Designing a minibinder for a DUF3443 family protein

The target is a DUF3443 family protein from Azorhizobium caulinodans, possibly a single domain of it. The binding site is an exposed strand edge beside a largely hydrophobic surface.

Target sequence: MPGPPLARPPTFNNGIVIDLPAPAGPGAREVHGTLTFGVGTAGNNQLGRAHLLPLRPDGRFTTLYKGQTITDSYIDSGTESYIFTDPALPRCARVNWAYCMAPETSLQAAVSGGNAAPVDVRFRVGNFEAIRDLKLGAVAGAAVAANGGRSEFVWGAPFFMGRRVSVLIQGMSPPGQPDIKGPLYAFTP

Starting 63-residue minibinder: MNTYDLFDPDDDDDDDDDNKVEIKIFGSYALKVKFPDKSKTTFVSLFKDELEDLIKKYEESKS

This is the structural model for those sequences.
């Protein structure tokens, strides 16, 4: 009894799911995971109970962090680190635009998009200099200060480590779920 | 042996996994993807335009 989406052939063009393991320790030279084409189009790419983060057409959403409201934050797998302003975090001695926590510390920010309630997201911040000195390419805790102390928050590649992230293209929905419409990310916090 | 250098040249034995590819992150942010037609690509970022291009290449690889 498959219902109303029966008339369309399965398509894998509405989005993707990225599933990466957490690296052991502060990072690894590389990690391996999977990329699944389609969201909700097959048994292996269902949203499940992931939190939904609707995006503006430019891909931006709001991050709430320690009294900062950052309305133009975004997720970017192509940025190697988190970028945000926190005057309370220790800066690195040599790479003074980056954060150097010892020990690596779990922090939290909330994210929200559209009219959705904010969802708390934990992330780690460690020792940026040690990560760079060891030439680790897949890291969980690289973080740098926003240029000039600006109110900025970029969820870089470390966000994807140990997380399943679904990306739904603007205007697209999972089959049979028209109320879930991209652009959006879906993930486990 | 560096396991990151090995690819499984055969796809999964299961047809419902033909929409899934292995990826790796290396360097700071590069993603490497192997498509069903054995072509490969490396992505730096998954911004909207790059995501749509990735999906287009996947669809073409199934022809």
């Amino acid at each position: 009894m498959p219902g109303p989406p029966l008339a369309r052939p399965p398509t894998f063009n509405n989005g993707i799911v990225i599933d990466l393991p957490a690296p052991a320790g502060p990072g690894a030279r590389e990690v391996h995971g999977t990329l699944t084409f389609g969201v909700g189009t097959a048994g292996n790419n269902q949203l499940g109970r992931a939190h939904l983060l609707p995006l503006r057409p430019d891909g931006r959403f709001t991050t709430l962090y320690k009294g900062q409201t950052i309305t133009d934050s975004y997720i970017d797998s192509g940025t190697e680190s988190y970028i945000f302003t926190d005057p309370a975090l220790p800066r690195c001695a040599r790479v003074n635009w980056a954060y150097c926590m010892a020990p690596e510390t779990s922090l939290q920010a909330a994210v929200s998009g559209g009219n959705a309630a904010p969802v708390d997201v934990r992330f780690r911040v460690g020792n940026f200099e040690a990560i760079r000195d060891l030439k680790l390419g897949a890291v969980a805790g690289a973080a740098v200060a926003a240029n000039g102390g600006r109110s900025e928050f970029v969820w870089g590649a470390p966000f994807f480590m140990g997380r399943r992230v679904s990306v739904l293209i603007q205007g697209m929905s999972p089959p049979g779920q028209p109320d879930i419409k991209g652009p959006l990310y879906a993930f486990t916090p | 042996m560096n396991t990151y250098d090995l690819f499984d040249p055969d796809d999964d034995d299961d047809d419902d996994d033909d929409n899934k590819v292995e990826i790796k992150i290396f360097g700071s942010y590069a993603l490497k993807v192997k498509f069903p037609d054995k072509s490969k690509t490396t992505f730096v970022s998954l911004f909207k335009d790059e995501l749509e291009d990735l999906i287009k290449k996947y669809e073409e690889s199934k022809s």

All structures and binding outcomes here are computed predictions, and none has been measured. The binder's first strand pairs with the target's backbone from Val31 to Leu35, while its third helix lies against the target's Phe12, Ile16, Phe37 and Ile169. Each candidate is made from, and compared with, the current lead, initially the starting design. Mutations are always in the binder.

1. Q: Binder Ser45, in a loop, hydrogen-bonds to target Asp76. Where is S45T predicted to rank against the current lead? A: Below it, so serine stays. The candidate has no reliable binding pose, leaving its new contacts unknown. Threonine keeps the hydroxyl, but its extra methyl group may crowd the loop or turn the hydroxyl away.

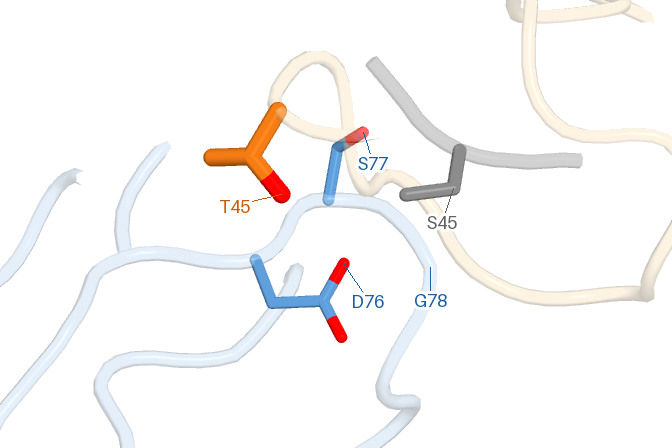
S45T, overlaid on the earlier design's pose near target Asp76, Ser77 and Gly78, with the old side chain gray, the new one orange and target residues blue. Each close-up shows one of several predicted models, with close polar atoms joined by dashes; the description keeps to bonds found in a majority of the models.

2. Q: Binder Leu31, on the second strand, only grazes target Ser77. Is L31F neutral for predicted binding? A: No, it is beneficial, and the candidate becomes the current lead. Phe31 packs against target Leu20 and Ser77, and binder Phe43 gains contact with target Leu35. The larger ring probably fills hydrophobic space that leucine leaves empty.

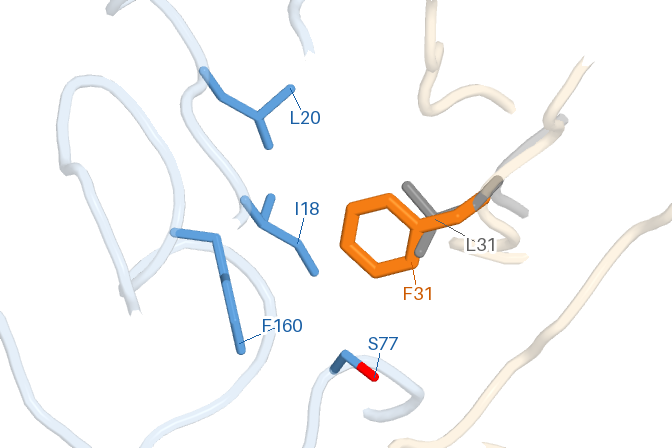
L31F with target Ile18, Leu20, Ser77 and Phe160.

3. Q: Binder Ile23, on the first strand, pairs its backbone with target Gly33 and packs against Gly33, Thr34 and Leu35. Does I23L improve predicted binding? A: Yes, and it is carried forward. Leu23 keeps the backbone bond and now reaches target Ile18 and Leu20 as well as Thr34 and Leu35. Leucine is the same size but branches farther from the backbone, which seems to suit this hydrophobic patch.

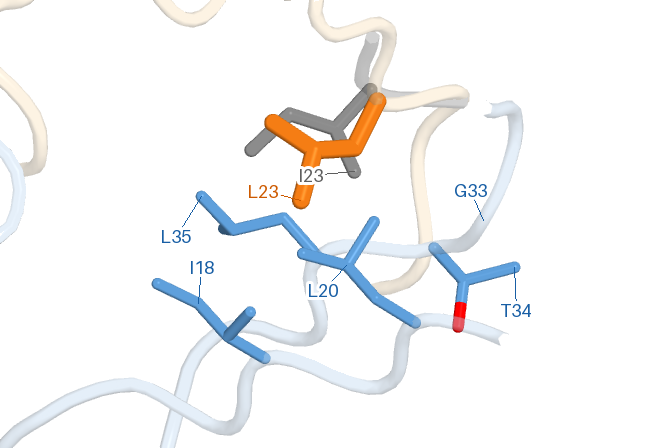
I23L with target Ile18, Leu20, Gly33, Thr34 and Leu35.

4. Q: Binder Tyr58, in the third helix, rests on target Phe12 and Phe37. Is the Y58W candidate predicted to bind more strongly? A: Yes, and it becomes the current lead. Trp58 has the same partners, but its broader ring probably covers them better. Shifts elsewhere may also contribute, as binder Phe31 gains target Ile18 and Phe160.

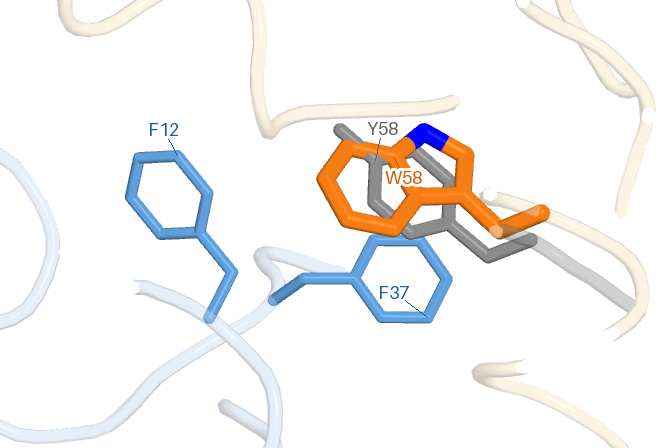
Y58W with target Phe12 and Phe37.

5. Q: Binder Asp18, in the second helix, has no consistent target contact, and binder Phe26, in a loop, lies against target Glu30. Is D18E/F26D expected to be a better binder than the current lead? A: Yes, and both mutations are kept. The longer Glu18 reaches target Phe12. Asp26 still touches Glu30, placing like charges close together, which would ordinarily be unfavorable. The added reach or the removal of a possibly exposed ring may outweigh this, but neither mutation can be credited alone.

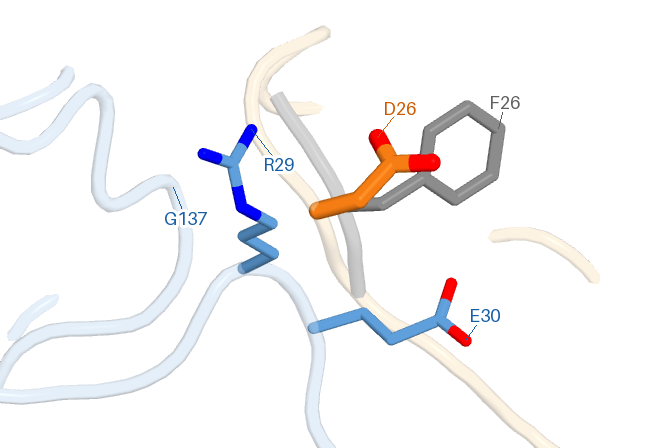
F26D with target Arg29, Glu30 and Gly137.

6. Q: On the binder's first strand, Lys20 touches target Thr34, while Ile25 pairs with target Val31 and packs against Met161. Binder Phe43, on the third strand, contacts target Ile16 and Leu35, and binder Lys62, in the third helix, has no lasting partner. Would K20Q/I25Y/F43L/K62R hold the target more firmly in the model? A: Yes, and all four are carried forward. Gln20 adds a hydrogen bond to target Thr36. Tyr25 keeps its predecessor's contacts and extends to target Ala138 and Ala157. Leu43 only brushes its old partners, and Arg62 finds none. Tyrosine's wider coverage is a plausible source of the gain, although the mutations' effects cannot be separated.

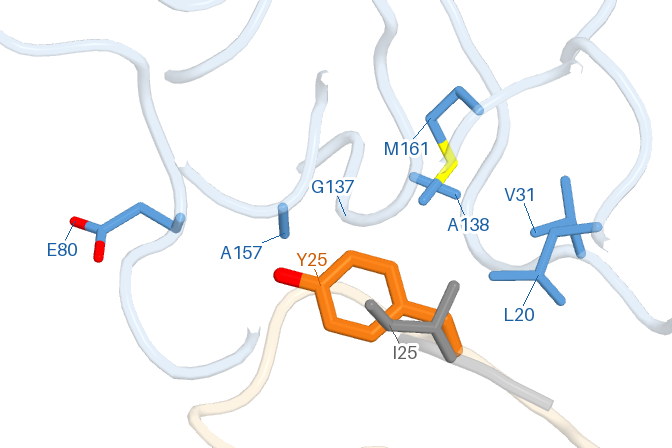
I25Y with target residues including Val31, Ala138, Ala157 and Met161.

7. Q: Binder Asp16, in the second helix, touches target Asn44 and bonds to it through its backbone. Binder Lys48, in the third helix, packs against target Ile169. Where does D16Y/K48Y rank in predicted binding? A: Below the current lead, so it is dropped. Tyr16 moves to target Thr34. Tyr48 leaves Ile169 for target Leu55, Asp58, Gly59 and Pro183, hydrogen-bonding to the backbone of Pro57 and Gly59. Binder Phe31 loses target Ile18, and binder Lys24 loses target Glu30. The bulky rings may win new contacts at the expense of the established fit.

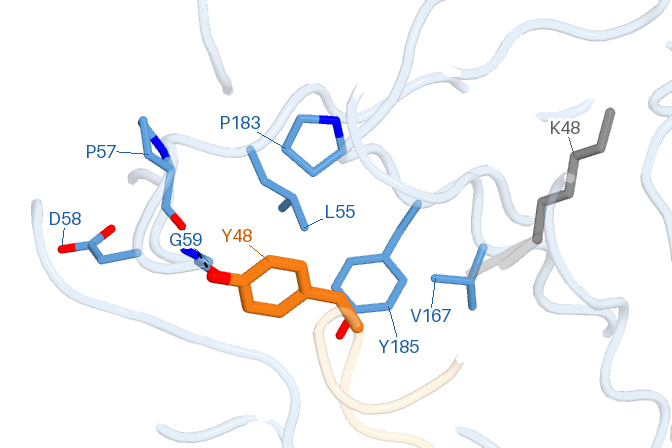
K48Y, with the old binder overlaid on the new pose, near target Leu55, Pro57, Asp58, Gly59 and Pro183.

8. Q: Binder Gln20 packs against target Thr34 and hydrogen-bonds to Thr36. Is Q20L a neutral change for predicted binding? A: Yes, and the current lead stands. Leu20 keeps the Thr34 contact, but its side chain cannot hydrogen-bond. The bond to Thr36 therefore seems to be worth little, or leucine's packing makes up for it.

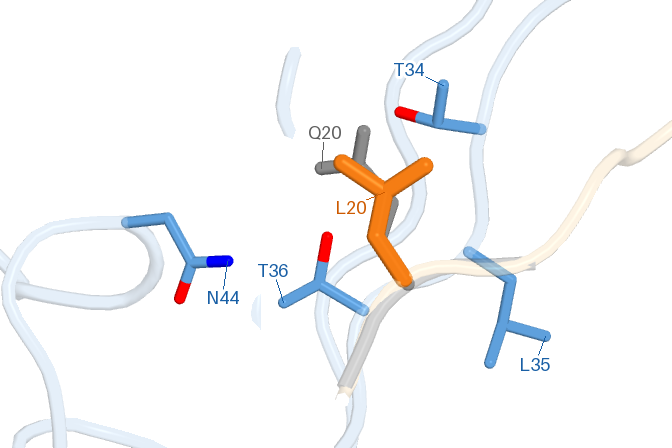
Q20L with target Thr34, Leu35, Thr36 and Asn44.

9. Q: Binder Lys24, on the first strand, forms a salt bridge with target Glu30 and packs against it and His32. Binder Lys32, on the second strand, has no regular target contact. Does K24S/K32I improve predicted binding? A: No, it is neither better nor worse, and is not kept. Ser24 retains only His32, Ile32 stays clear of the target, and binder Glu22 gains a hydrogen bond to target His32. The salt bridge may add little because water competes for surface charges.

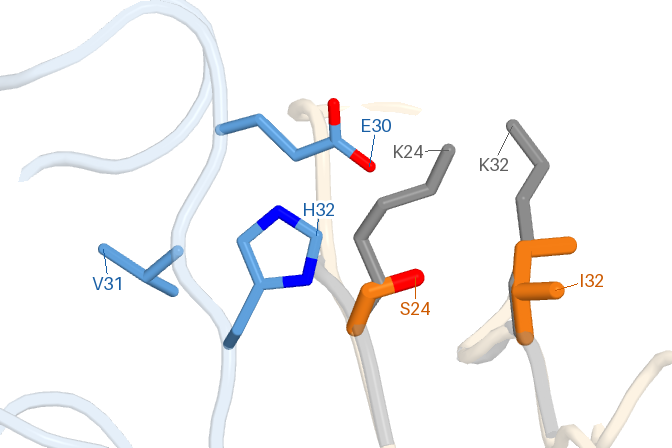
K24S/K32I with target Glu30, Val31 and His32.

10. Q: Binder Glu22, on the first strand, skims target Gly33, and binder Tyr29, in a loop, lightly touches target Ser77 and Gly78. Is E22A/Y29E predicted to be a stronger binder? A: No, it is weaker, and is discarded. Both new residues remain marginal contacts, while binder Lys24 loses target Glu30 and binder Lys48 loses target Ile169. Glu29 may be repelled by the nearby target Glu80, but the contacts do not settle which mutation is responsible.

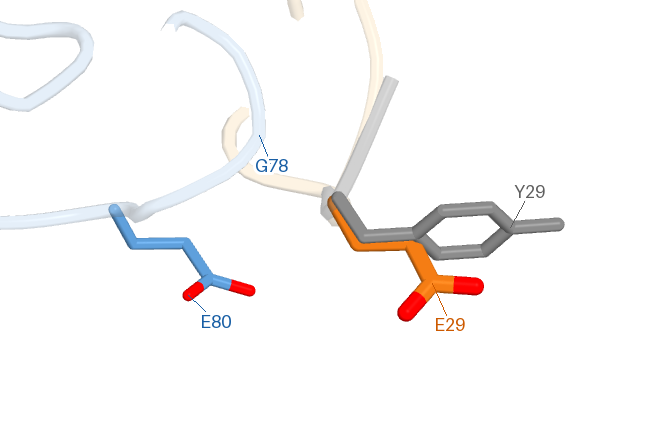
Y29E with target Gly78 and Glu80.

11. Q: Binder Val44, in a loop, brushes target Ser77 and Gly78, while binder Trp58 packs against target Phe12 and Phe37. Is V44S/W58P expected to be a better binder than the current lead? A: No, it is far poorer, and is dropped. The pose shifts: Pro58 meets target Gly59 instead, Ser44 has no stable contact, and binder Leu46 loses target Phe160 and Val167. Proline removes the aromatic ring and tends to break helices, making it the likelier cause, though Ser44 may contribute.

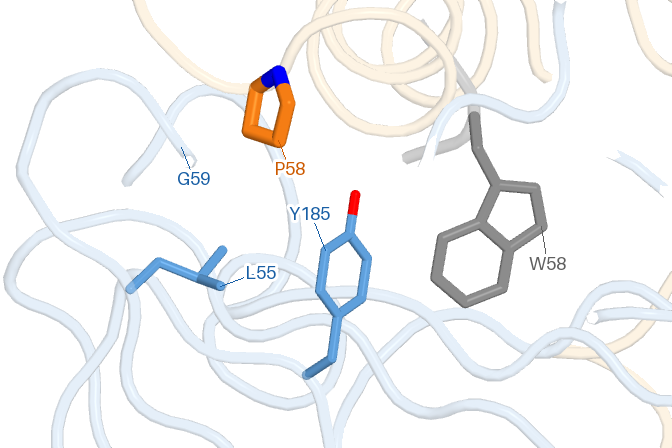
W58P, with the old binder overlaid on the new pose, near target Leu55, Gly59 and Tyr185.

12. Q: Binder Asp16 packs against target Asn44 and makes a backbone hydrogen bond to it. Would D16G give a firmer predicted hold? A: No, about the same, so aspartate stays. Gly16 loses the packing but keeps the bond, which needs no side chain. The backbone seems to be the useful part here.

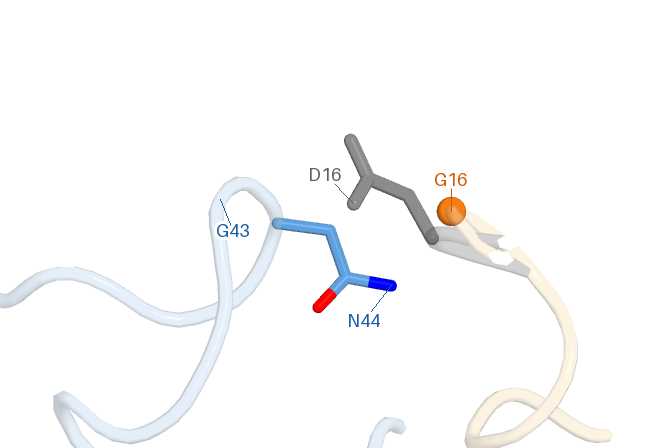
D16G with target Gly43 and Asn44.

13. Q: Binder Val33, on the second strand, makes only faint contact with target Leu35. How does V33S rank in predicted binding? A: Far below the current lead, and it is not kept. Ser33 touches Leu35 just as faintly, so direct contact does not explain the drop. However, binder Val21 loses target Phe37 and binder Leu54 loses target Leu35. Valine favors strands and may support the binder's own core, where a small polar serine could unsettle neighboring interface residues.

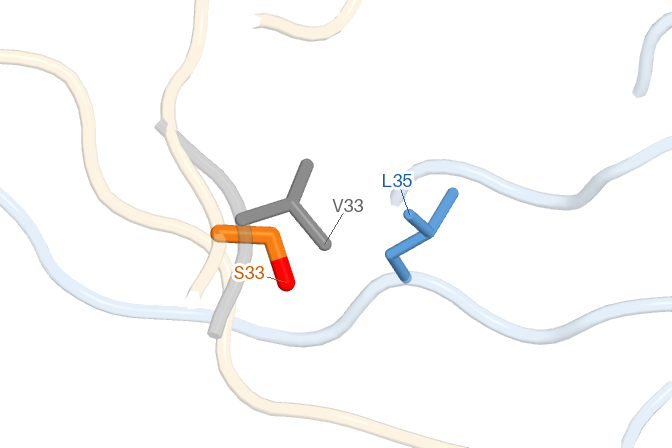
V33S with target Leu35.

14. Q: Binder Leu51, in the third helix, packs against target Ile16, Val167 and Ile169. Is L51F neutral for predicted binding? A: No, it is detrimental, so leucine stays. Phe51 keeps Ile16 and Ile169 but trades Val167 for target Asn13 and Gly15, and binder Glu18 loses target Phe12. The ring appears too bulky for this spot and turns toward more polar surface.

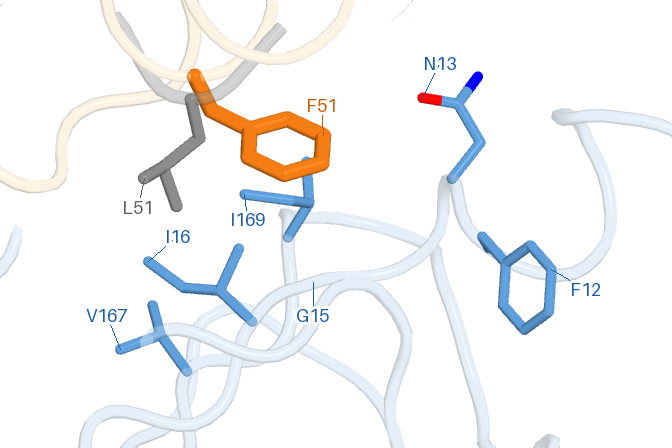
L51F with target Phe12, Asn13, Gly15, Ile16, Val167 and Ile169.

15. Q: Binder Lys24 has its salt bridge to target Glu30 and also touches His32. Does K24S alone improve predicted binding? A: No, it makes no clear difference, and the current lead is unchanged. Ser24 touches both residues and hydrogen-bonds to Glu30, while binder Lys32 takes up a salt bridge with Glu30. This could be compensation, but candidate 9 holds level without either lysine, suggesting that the bridge is dispensable.

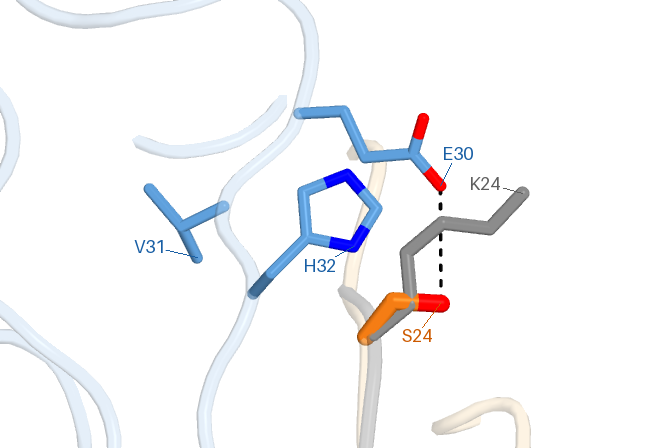
K24S with target Glu30, Val31 and His32.

16. Q: K24E reverses the charge of binder Lys24, the residue beside target Glu30 and His32. Is this candidate predicted to bind more strongly? A: No, it binds about as well, and lysine stays. Glu24 packs against His32 and sits near the like-charged Glu30 with no evident penalty. Water probably screens the charges at this position.

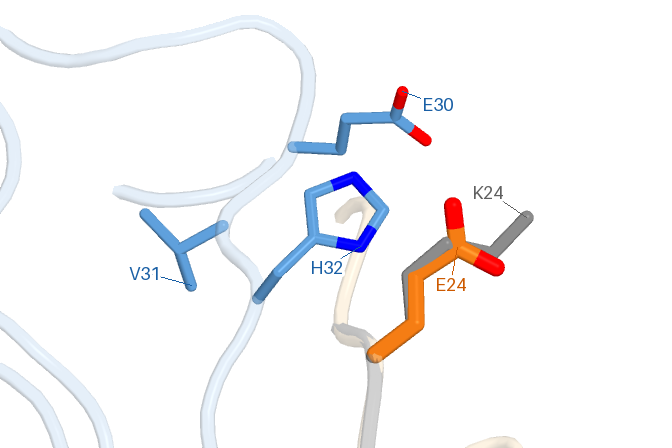
K24E with target Glu30, Val31 and His32.

17. Q: Binder Glu22 is only just in contact with target Gly33. Is E22D expected to be a better binder than the current lead? A: No, they are on par, and the mutation is not adopted. Asp22 keeps the negative charge and the same light contact, so side-chain length seems unimportant here.

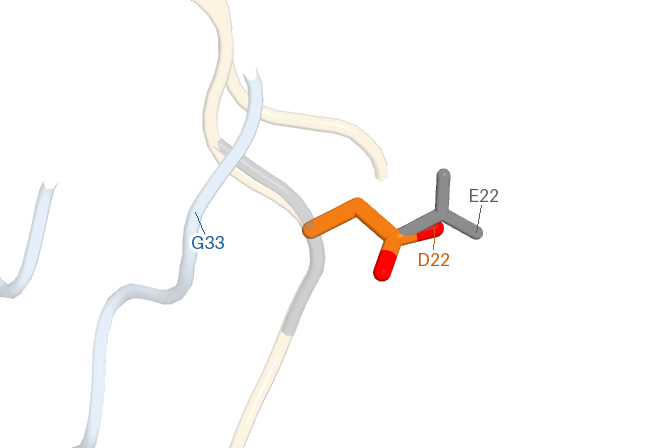
E22D with target Gly33.

The best design overall is candidate 6, carrying D18E/K20Q/I23L/I25Y/F26D/L31F/F43L/Y58W/K62R. It is predicted to bind far better than the starting design, and its interface is modelled with confidence.

Final sequence: MNTYDLFDPDDDDDDDDENQVELKYDGSYAFKVKFPDKSKTTLVSLFKDELEDLIKKWEESRS

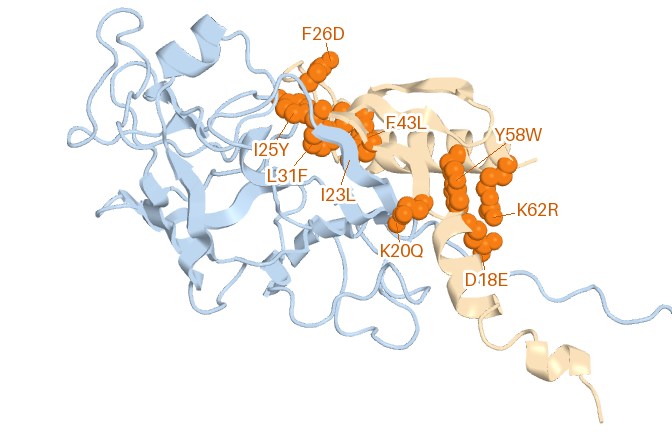
The whole final complex, with the target pale blue, the binder pale orange and side chains that differ from the start as orange spheres.

For this target, the predictions favor a paired strand supported by well-fitted hydrophobic side chains. Binder residues 19, 21, 23 and 25 make backbone bonds to target Phe37, Leu35, Gly33 and Val31, respectively. Leucine at binder position 23 and phenylalanine at 31 suit the patch around target Ile18 and Leu20, and a large aromatic at 58 suits target Phe12 and Phe37. Binder Leu46, Leu51, Leu54 and Ile55 complete the hydrophobic face, with leucine preferred to phenylalanine at 51. Tyrosine at 25 reaches target Ala138, Ala157 and Met161, though its benefit is never isolated.

The peripheral binder positions are more forgiving: predicted binding holds with glycine at 16, leucine at 20, aspartate at 22, and serine or glutamate at 24. The predictions argue against serine at 33 and, without a reliable pose to show why, threonine at 45. They also disfavor the pairs V44S/W58P, D16Y/K48Y and E22A/Y29E. Overall, shape fit on the hydrophobic surface appears to matter more than charge pairing with target Glu30.